Researcher: The target is a DUF961 domain-containing protein from Fusobacterium: MKITELKFELGQFGKRMNLVGVEPYYTYEAGKKTDKIGGYKYTTVLMDRDYEKIDIKIEGNRLIEEQEKYDIPVKFNGLEVSFYQDFTTKNLYLKATAKNLEILK

The starting binder is: SRNMSLAELARRIERFARRRGYSVRDEPTDVPEDQLIVLLVGNLIVVLYRQPGRRAIVFPARLDPSSTGRVVSPADRQEIADIVYN

The predicted pose of the binder on its target:
């Protein structure tokens, strides 16, 4: 089977997600990193999955104001998760993207 | 359990599934077995995955609608998850 074609059922990550970090990611042109921000990477703890961290990329403007530290319950809309494989090492990584996020009360 | 190898988690899931009468097969991949093991349990694709340097994460990845395997009940899906997370 082609593992990179699997689509994850979102319930597999549990319901509770806490944002713990935000940092920009930059675009690449001809294999070189540019100084153009493509969007922001939201490091999120899966509270119901042994506190594993997942990085979720959202294209465009920063959605959460810069802070010294984060521990914010959030929900991601349009979350898509799949595997991506480094074809040299064969190591498998999660690729996660979303349309936006909402802070939960 | 978070200290258990993927191979041991897979063996536990296989034993549980066979006790419940599900077909069980390993699906070969080109990913090292310390990072990924894929099991076909009835109509369920079970993905055992460990991020490099992190704890194991289990995914009952999806039901295969074209599968002729027995439907894995919601309770049995939960038991599979419990093998990994409890």
């Amino acid at each position: 089977m082609k593992i990179t074609e699997l689509k994850f059922e979102l319930g597999q990550f549990g319901k509770r997600m806490n944002l713990v970090g935000v940092e920009p990611y930059y675009t690449y042109e001809a294999g070189k990193k540019t100084d153009k921000i493509g969007g922001y990477k939201y490091t999120t703890v899966l509270m119901d999955r042994d506190y594993e961290k997942i990085d979720i990329k959202i294209e465009g403007n920063r959605l959460i104001e810069e802070q010294e530290k984060y521990d914010i319950p959030v929900k991601f809309n349009g979350l898509e998760v799949s595997f991506y494989q480094d074809f040299t090492t064969k190591n498998l990584y999660l690729k996660a993207t979303a349309k936006n996020l909402e802070i939960l009360k | 359990s978070r200290n258990m190898s993927l191979a041991e988690l897979a063996r536990r899931i296989e034993r549980f599934a066979r006790r419940r009468g599900y077909s069980v097969r390993d699906e070969p991949t080109d990913v090292p077995e310390d990072q990924l093991i894929v099991l076909l349990v009835g109509n369920l694709i079970v993905v055992l995955y460990r991020q490099p340097g992190r704890r194991a994460i289990v995914f009952p990845a999806r039901l295969d609608p074209s599968s002729t395997g027995r439907v894995v009940s919601p309770a049995d899906r939960q038991e599979i998850a419990d093998i990994v997370y409890n």

Modeller: All structures and binding outcomes here are computed predictions, not measurements.

Researcher: In the binder's loops, R2 grazes target D50, while D30 and R54 hydrogen-bond to target Q85 and the K53 backbone, respectively. Are R2Y, D30Q and R54H likely to hurt the interaction?

Modeller: No, predicted binding stays about the same, so the starting design remains the baseline. The bond to target Q85 disappears and binder H54 bonds to target E52 instead of K53, suggesting these loop contacts are adaptable.

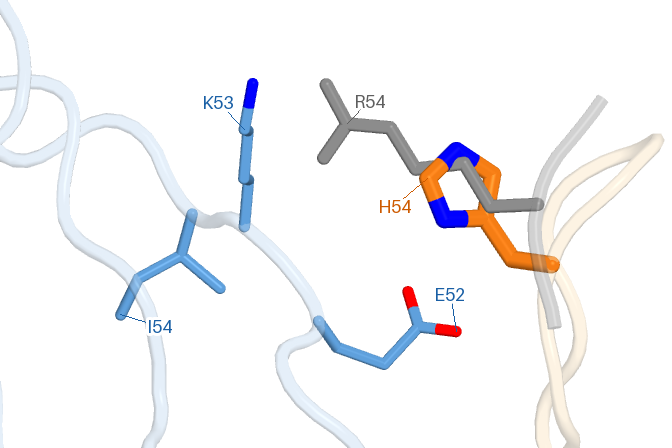
R54H beside target E52, K53 and I54, with the old side chain gray, the new one orange and target residues blue. Here and below, any dashes link polar atoms that lie close in one sampled model; the description keeps to bonds found in a majority of the models.

Researcher: On the binder's fourth strand, V58 has no stable contact, F59 touches target Q12, and P60's backbone bonds to that glutamine. If I introduce V58L, F59L and P60F, does binding go down?

Modeller: No, predicted binding goes up, and this variant becomes the baseline. Binder L59 nestles against target F8, F13 and L94, F60 adds a backbone-to-backbone bond with target E9, and L58's backbone bonds to target R49. Hydrophobic burial and backbone pairing may both contribute.

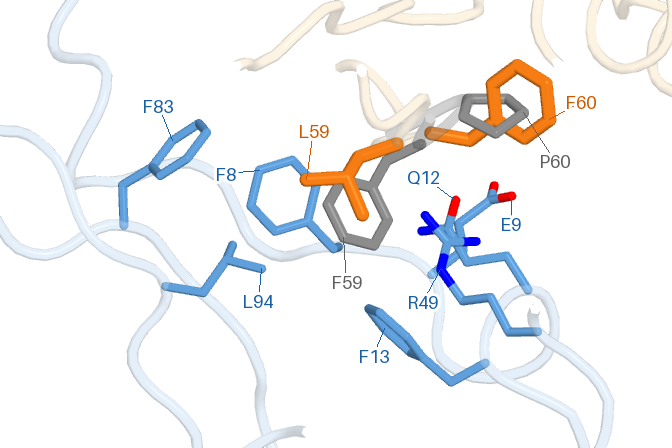
F59L and P60F with target F8, E9, Q12, F13 and L94.

Researcher: Binder R2 forms salt bridges with target D50 and E52, L58 bonds to target R49, and fourth-strand R62 pairs with target E9. Categorise R2F, L58A and R62Y together: affinity-enhancing, affinity-reducing or affinity-neutral.

Modeller: Affinity-neutral as modelled, so the baseline stays. Binder A58 keeps the backbone bond, but those salt bridges go, as does binder R77's with target E9. New packing, including Y62 against target E9, may compensate.

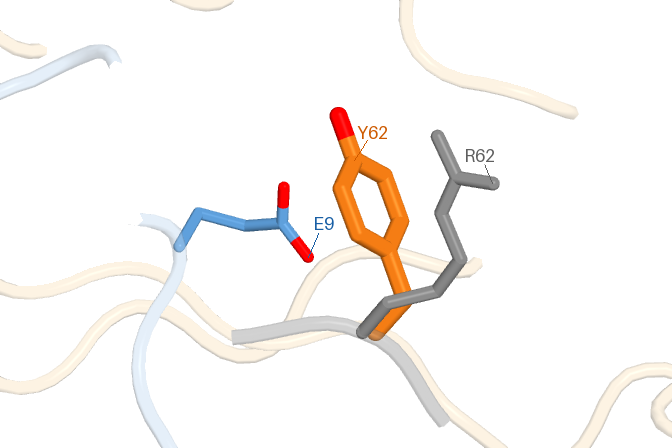
R62Y beside target E9.

Researcher: Binder loop residue E27 touches target M1 and bonds to its backbone, while third-strand L44 grazes target E9. Is the E27G and L44M variant a downgrade?

Modeller: No, it is predicted to be a lateral move, and is not kept. Binder M44 has no lasting contact and G27 hardly reaches target M1, but binder P28 gains a backbone bond to that methionine, perhaps offsetting the loss.

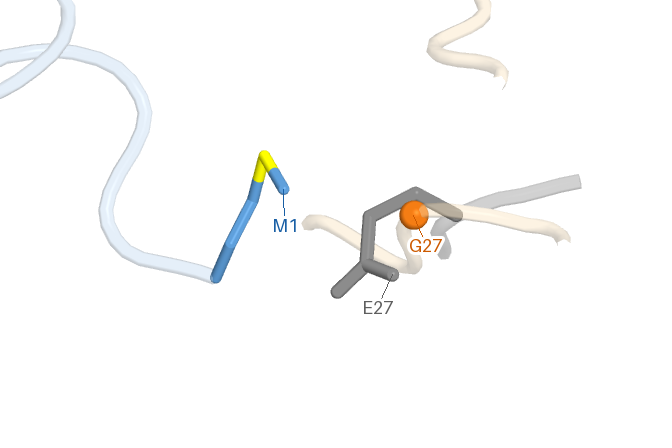
E27G beside target M1.

Researcher: Binder loop residue Q35 skims target N91 and L92, L59 meets target F8, F13 and L94, and F60 bonds to target E9 and Q12. Would Q35L, L59I and F60L strengthen the grip?

Modeller: No, the predicted grip weakens sharply. Binder L60 keeps the backbone bonds and L35 brushes target K90, but I59 retains only target F8. Isoleucine branches closer to the backbone and may fit this patch poorly, though the other replacements could share the blame.

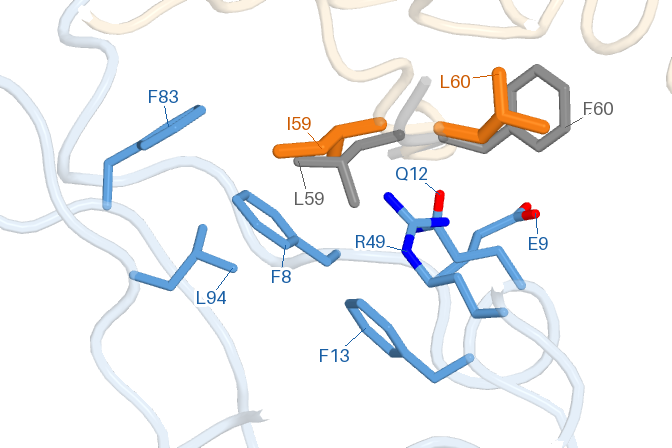
L59I and F60L with target F8, E9, Q12, F13 and L94.

Researcher: On the binder's third strand, V47 touches target F8 and F83, while Y49 meets target F83, L92 and L94 and bonds to L92's backbone. What do V47I and Y49I, plus Q35F at the fringe, do to affinity?

Modeller: They greatly reduce predicted affinity. Binder I47 keeps its partners and F35 finds none, while I49 loses target L94 and the hydrogen bond. Tyrosine's reach and hydroxyl are probably missed.

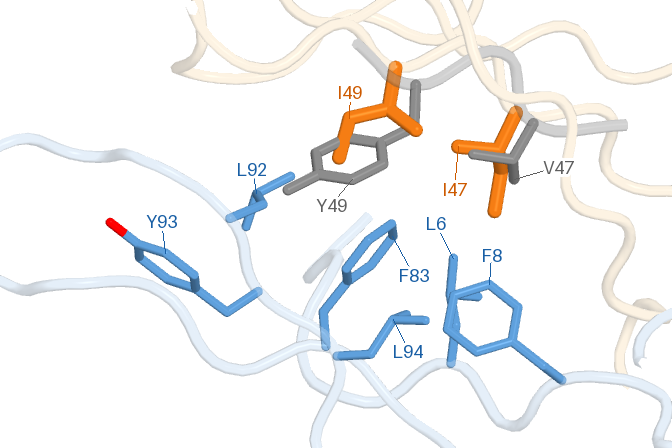
Y49I and V47I with target F8, F83, L92 and L94.

Researcher: In the binder's sheet, I45 touches target L6, and A61 touches target L6 and F8. Are I45L and A61D likely to hurt?

Modeller: Yes, they are expected to hurt binding. Binder L45 contacts target M1 instead, and D61 bonds to target K7's backbone. That bond may not repay the cost of putting a charge beside hydrophobic residues.

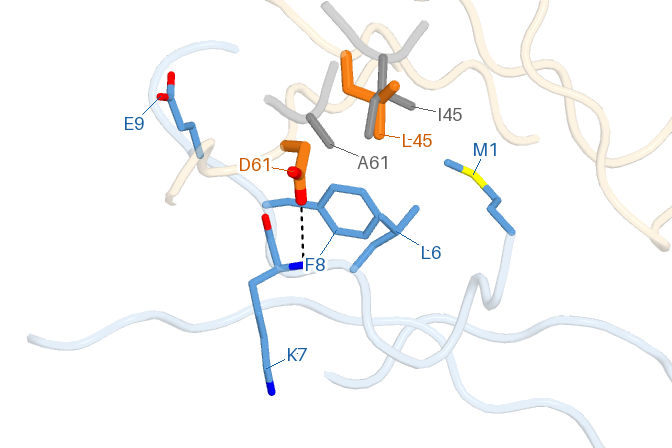
A61D and I45L with target M1, L6, K7 and F8.

Researcher: Binder Y49 bonds to target L92, and L59 lies against target F8, F13 and L94. If I introduce Y49F and L59I, does binding go down?

Modeller: Yes, computed binding drops. Binder F49 preserves the ring contacts but, lacking a hydroxyl, loses the bond. I59 again reaches only target F8. Either loss could be responsible.

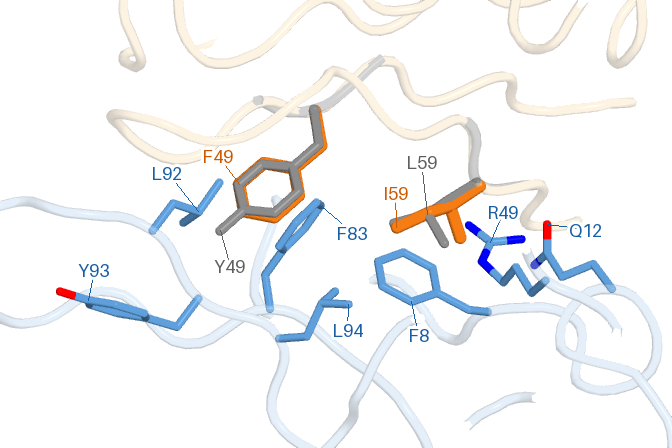
Y49F and L59I with target F8, F83, L92 and L94.

Researcher: Binder L36, on the second strand, touches target I3, F83 and L92, and R62 pairs with target E9. How would you categorise L36M with R62S?

Modeller: Affinity-reducing, by prediction. Binder M36 keeps the same partners, while the short S62 scarcely reaches target E9. Serine offers neither arginine's charge nor tyrosine's packing, which may explain the drop, though methionine could also contribute.

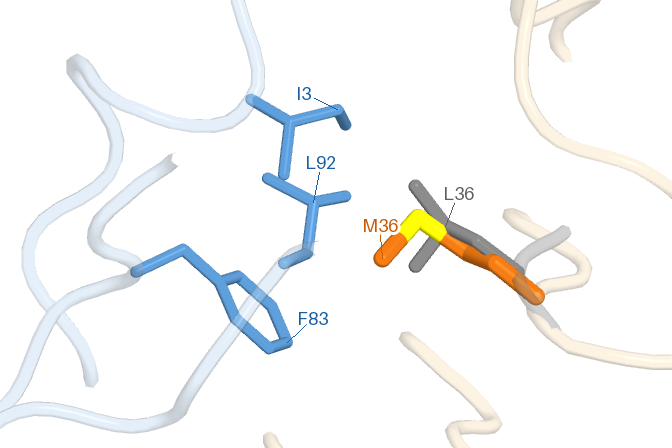
L36M with target I3, F83 and L92.

Researcher: Binder Q35 skims target N91 and L92, and L59 sits against target F8, F13 and L94. Should Q35E with L59M count as a downgrade?

Modeller: Yes, a predicted downgrade. Binder E35 still skims target N91, and M59 keeps leucine's partners and adds target F83. The contacts don't explain this result.

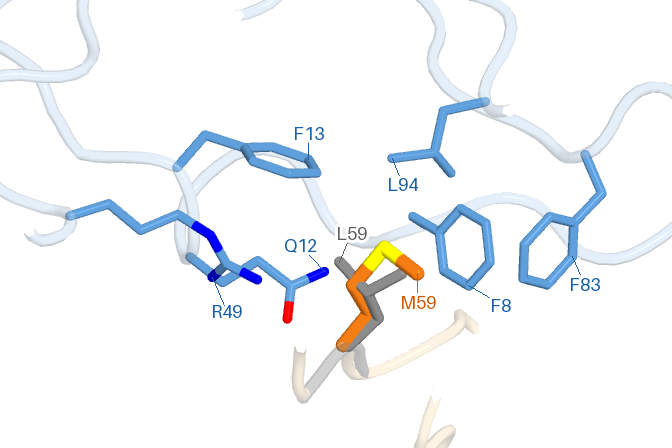
L59M with target F8, F13, F83 and L94.

Researcher: Binder loop residue V31 brushes target Q85 and L92, while Q78, on the binder's second helix, has no regular partner. Would V31I and Q78E strengthen the grip?

Modeller: Yes, they strengthen modelled binding, and this variant becomes the baseline. Binder I31 only brushes target Q85, but E78 forms a salt bridge with target R49, plausibly the larger contribution. Elsewhere, binder R54 takes over from R2 in pairing with target E52, and L59 gains target F83, although some backbone bonds go.

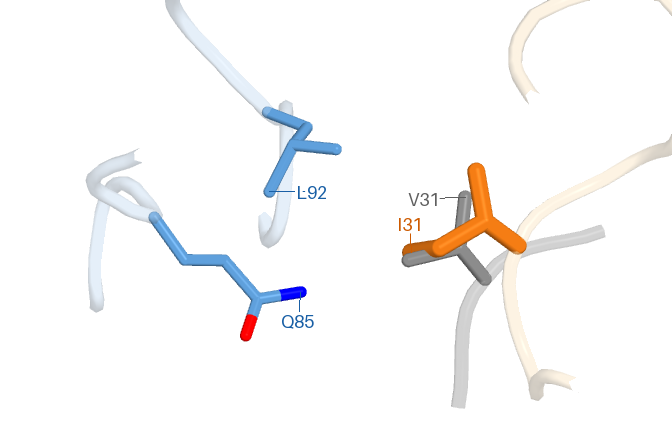
V31I with target Q85 and L92.

Researcher: Binder E27 rests against target M1, and L36 against target I3, F83 and L92. What do E27R and L36D do to affinity?

Modeller: Predicted affinity falls steeply. Binder R27 still touches target M1, but D36 keeps only target L92. Burying a carboxylate in this nonpolar patch is probably costly.

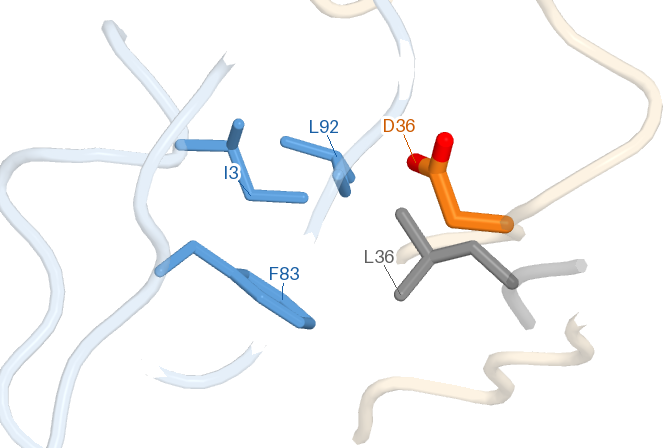
L36D with target I3, F83 and L92.

Researcher: Binder A61 touches target F8, and Y85, on the second helix, touches target R49. Are A61W and Y85Q likely to hurt?

Modeller: Yes, the predicted interaction suffers. Binder Q85 still meets target R49, while W61 touches target G11 and bonds to E9 through the backbone. The binder shifts, and its L36, I45 and L59 each lose hydrophobic contact, suggesting tryptophan is too bulky here.

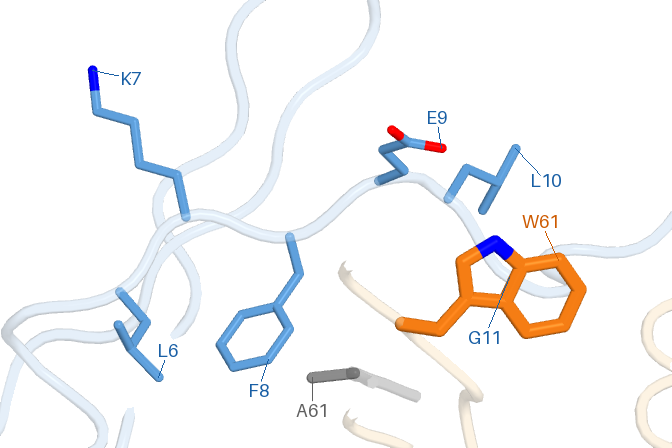
A61W with target F8, E9 and G11.

Researcher: Binder L58 grazes target Q12 and F13, and R62 pairs with target E9. If I introduce L58I and R62I, does binding go down?

Modeller: Yes, it is predicted to drop. Binder I58 grazes target Q12, I62 touches target E9 without a salt bridge, and L59 loses target L94. Since the variant with R62Y holds steady, shape may matter alongside charge.

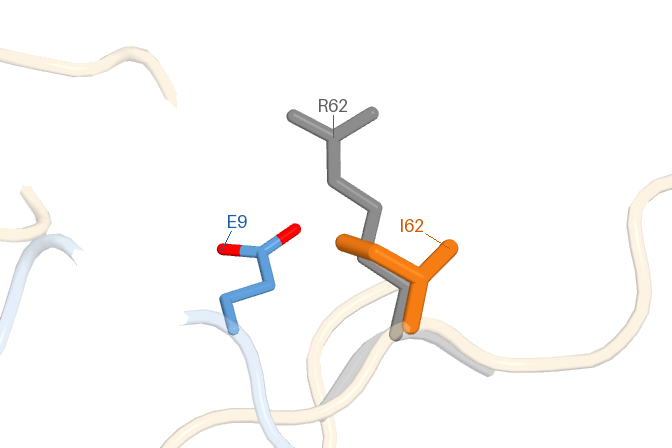
R62I beside target E9.

Researcher: Binder E27 touches target M1, L44 skims target E9, and L58 skims target Q12 and F13. Categorise E27R, L44E and L58P together.

Modeller: Affinity-reducing, as computed. Binder R27 keeps its contact and P58 gains a backbone bond to target R49, but E44 puts a negative charge near target E9. Repulsion, or proline straining the strand, could account for it.

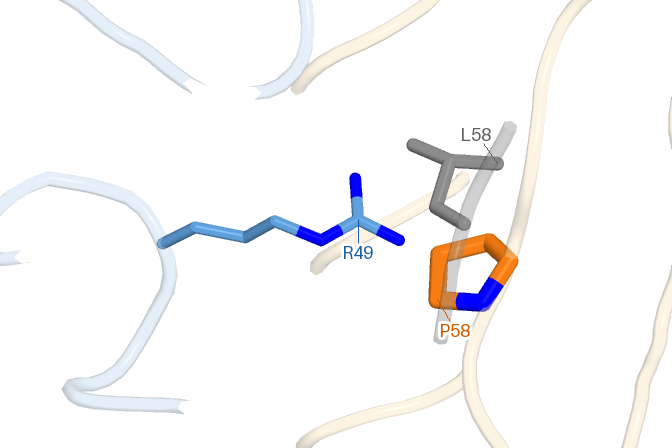
L58P beside target R49.

Researcher: Near the loosely engaged binder L58, F60 lies against target E9 and Q12 and pairs with E9's backbone. Is L58H with F60K a downgrade from the baseline?

Modeller: Yes, a large predicted downgrade. Binder H58 meets target E52, and K60 touches target F8 and bonds to Q12, but the backbone pairing goes and L59 loses target L94. The fourth strand probably sits less snugly.

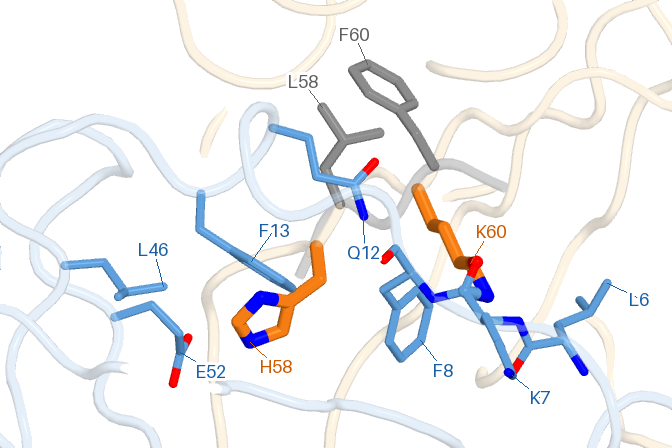
F60K and L58H with target F8, Q12, F13 and E52.

Researcher: Binder L44 grazes target E9, and R77, on the second helix, forms a salt bridge with it. Would L44M and R77P strengthen the grip?

Modeller: No, the modelled grip is far weaker. Neither new residue holds a contact, and binder E78 loses its bridge to target R49. Both L44M and loss of R77's bridge appear in neutral variants, so proline disrupting the helix is the likelier cause.

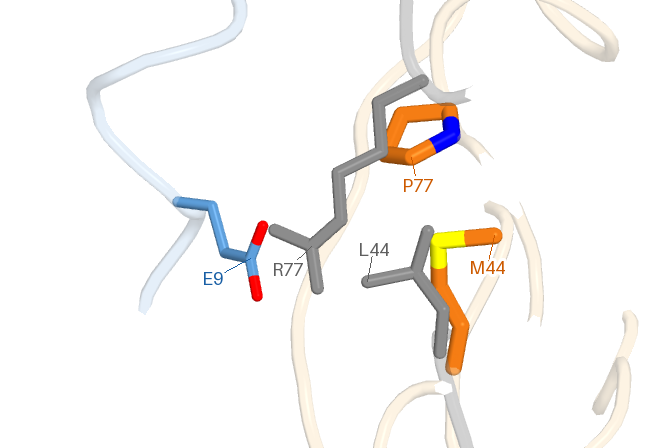
R77P and L44M with target E9.

Researcher: Binder Y49 touches target F83 and bonds to L92, loop residue Q51 grazes target Y93, and L59 meets target F8, F13, F83 and L94. What do Y49D, Q51E and L59F do to affinity?

Modeller: They reduce expected affinity severely. Binder D49 hardly reaches target F83, and E51 only skims target L92. F59 adds target Q12 and R49, but that apparently cannot offset exchanging tyrosine's ring and hydrogen bond for a charge.

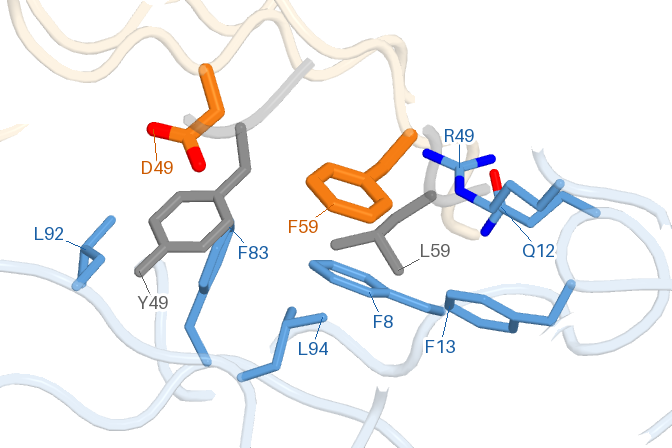
L59F and Y49D with target F8, F13, F83, L92 and L94.

Researcher: Which design comes out best overall?

Modeller: The one carrying V31I, V58L, F59L, P60F and Q78E. It is predicted to bind far better than the start, with a confidently modelled interface: SRNMSLAELARRIERFARRRGYSVRDEPTDIPEDQLIVLLVGNLIVVLYRQPGRRAILLFARLDPSSTGRVVSPADREEIADIVYN

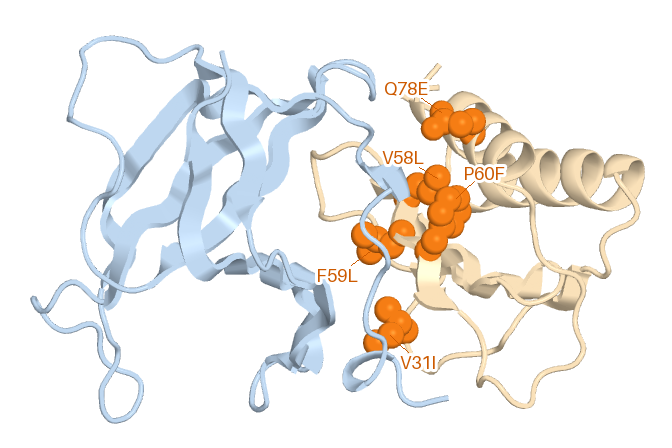
The final complex, with the target pale blue, the binder pale orange and side chains that differ from the start as orange spheres.

Researcher: What does this target want from a binder?

Modeller: The predictions favor a hydrophobic sheet face covering target I3, L6, F8, F13, F83, L92 and L94. On the binder, that means leucine at 36 and 59, compact nonpolar I45 and V47, a small A61, and Y49, which both packs and bonds to target L92's backbone. Binder F60 adds packing and backbone pairing with target E9. Around this core they favor complementary charges: binder R62 and R77 near target E9, E78 near target R49, and loop arginines near target D50 and E52.

Because the replacements come in groups, each position's role is an inference. Binder loop positions 2, 27, 30 and 54 appear tolerant. The predictions disfavor acidic residues at binder 36, 44, 49 and 61, isoleucine at 59, lysine at 60, bulk at 61, and new prolines at 58 or 77.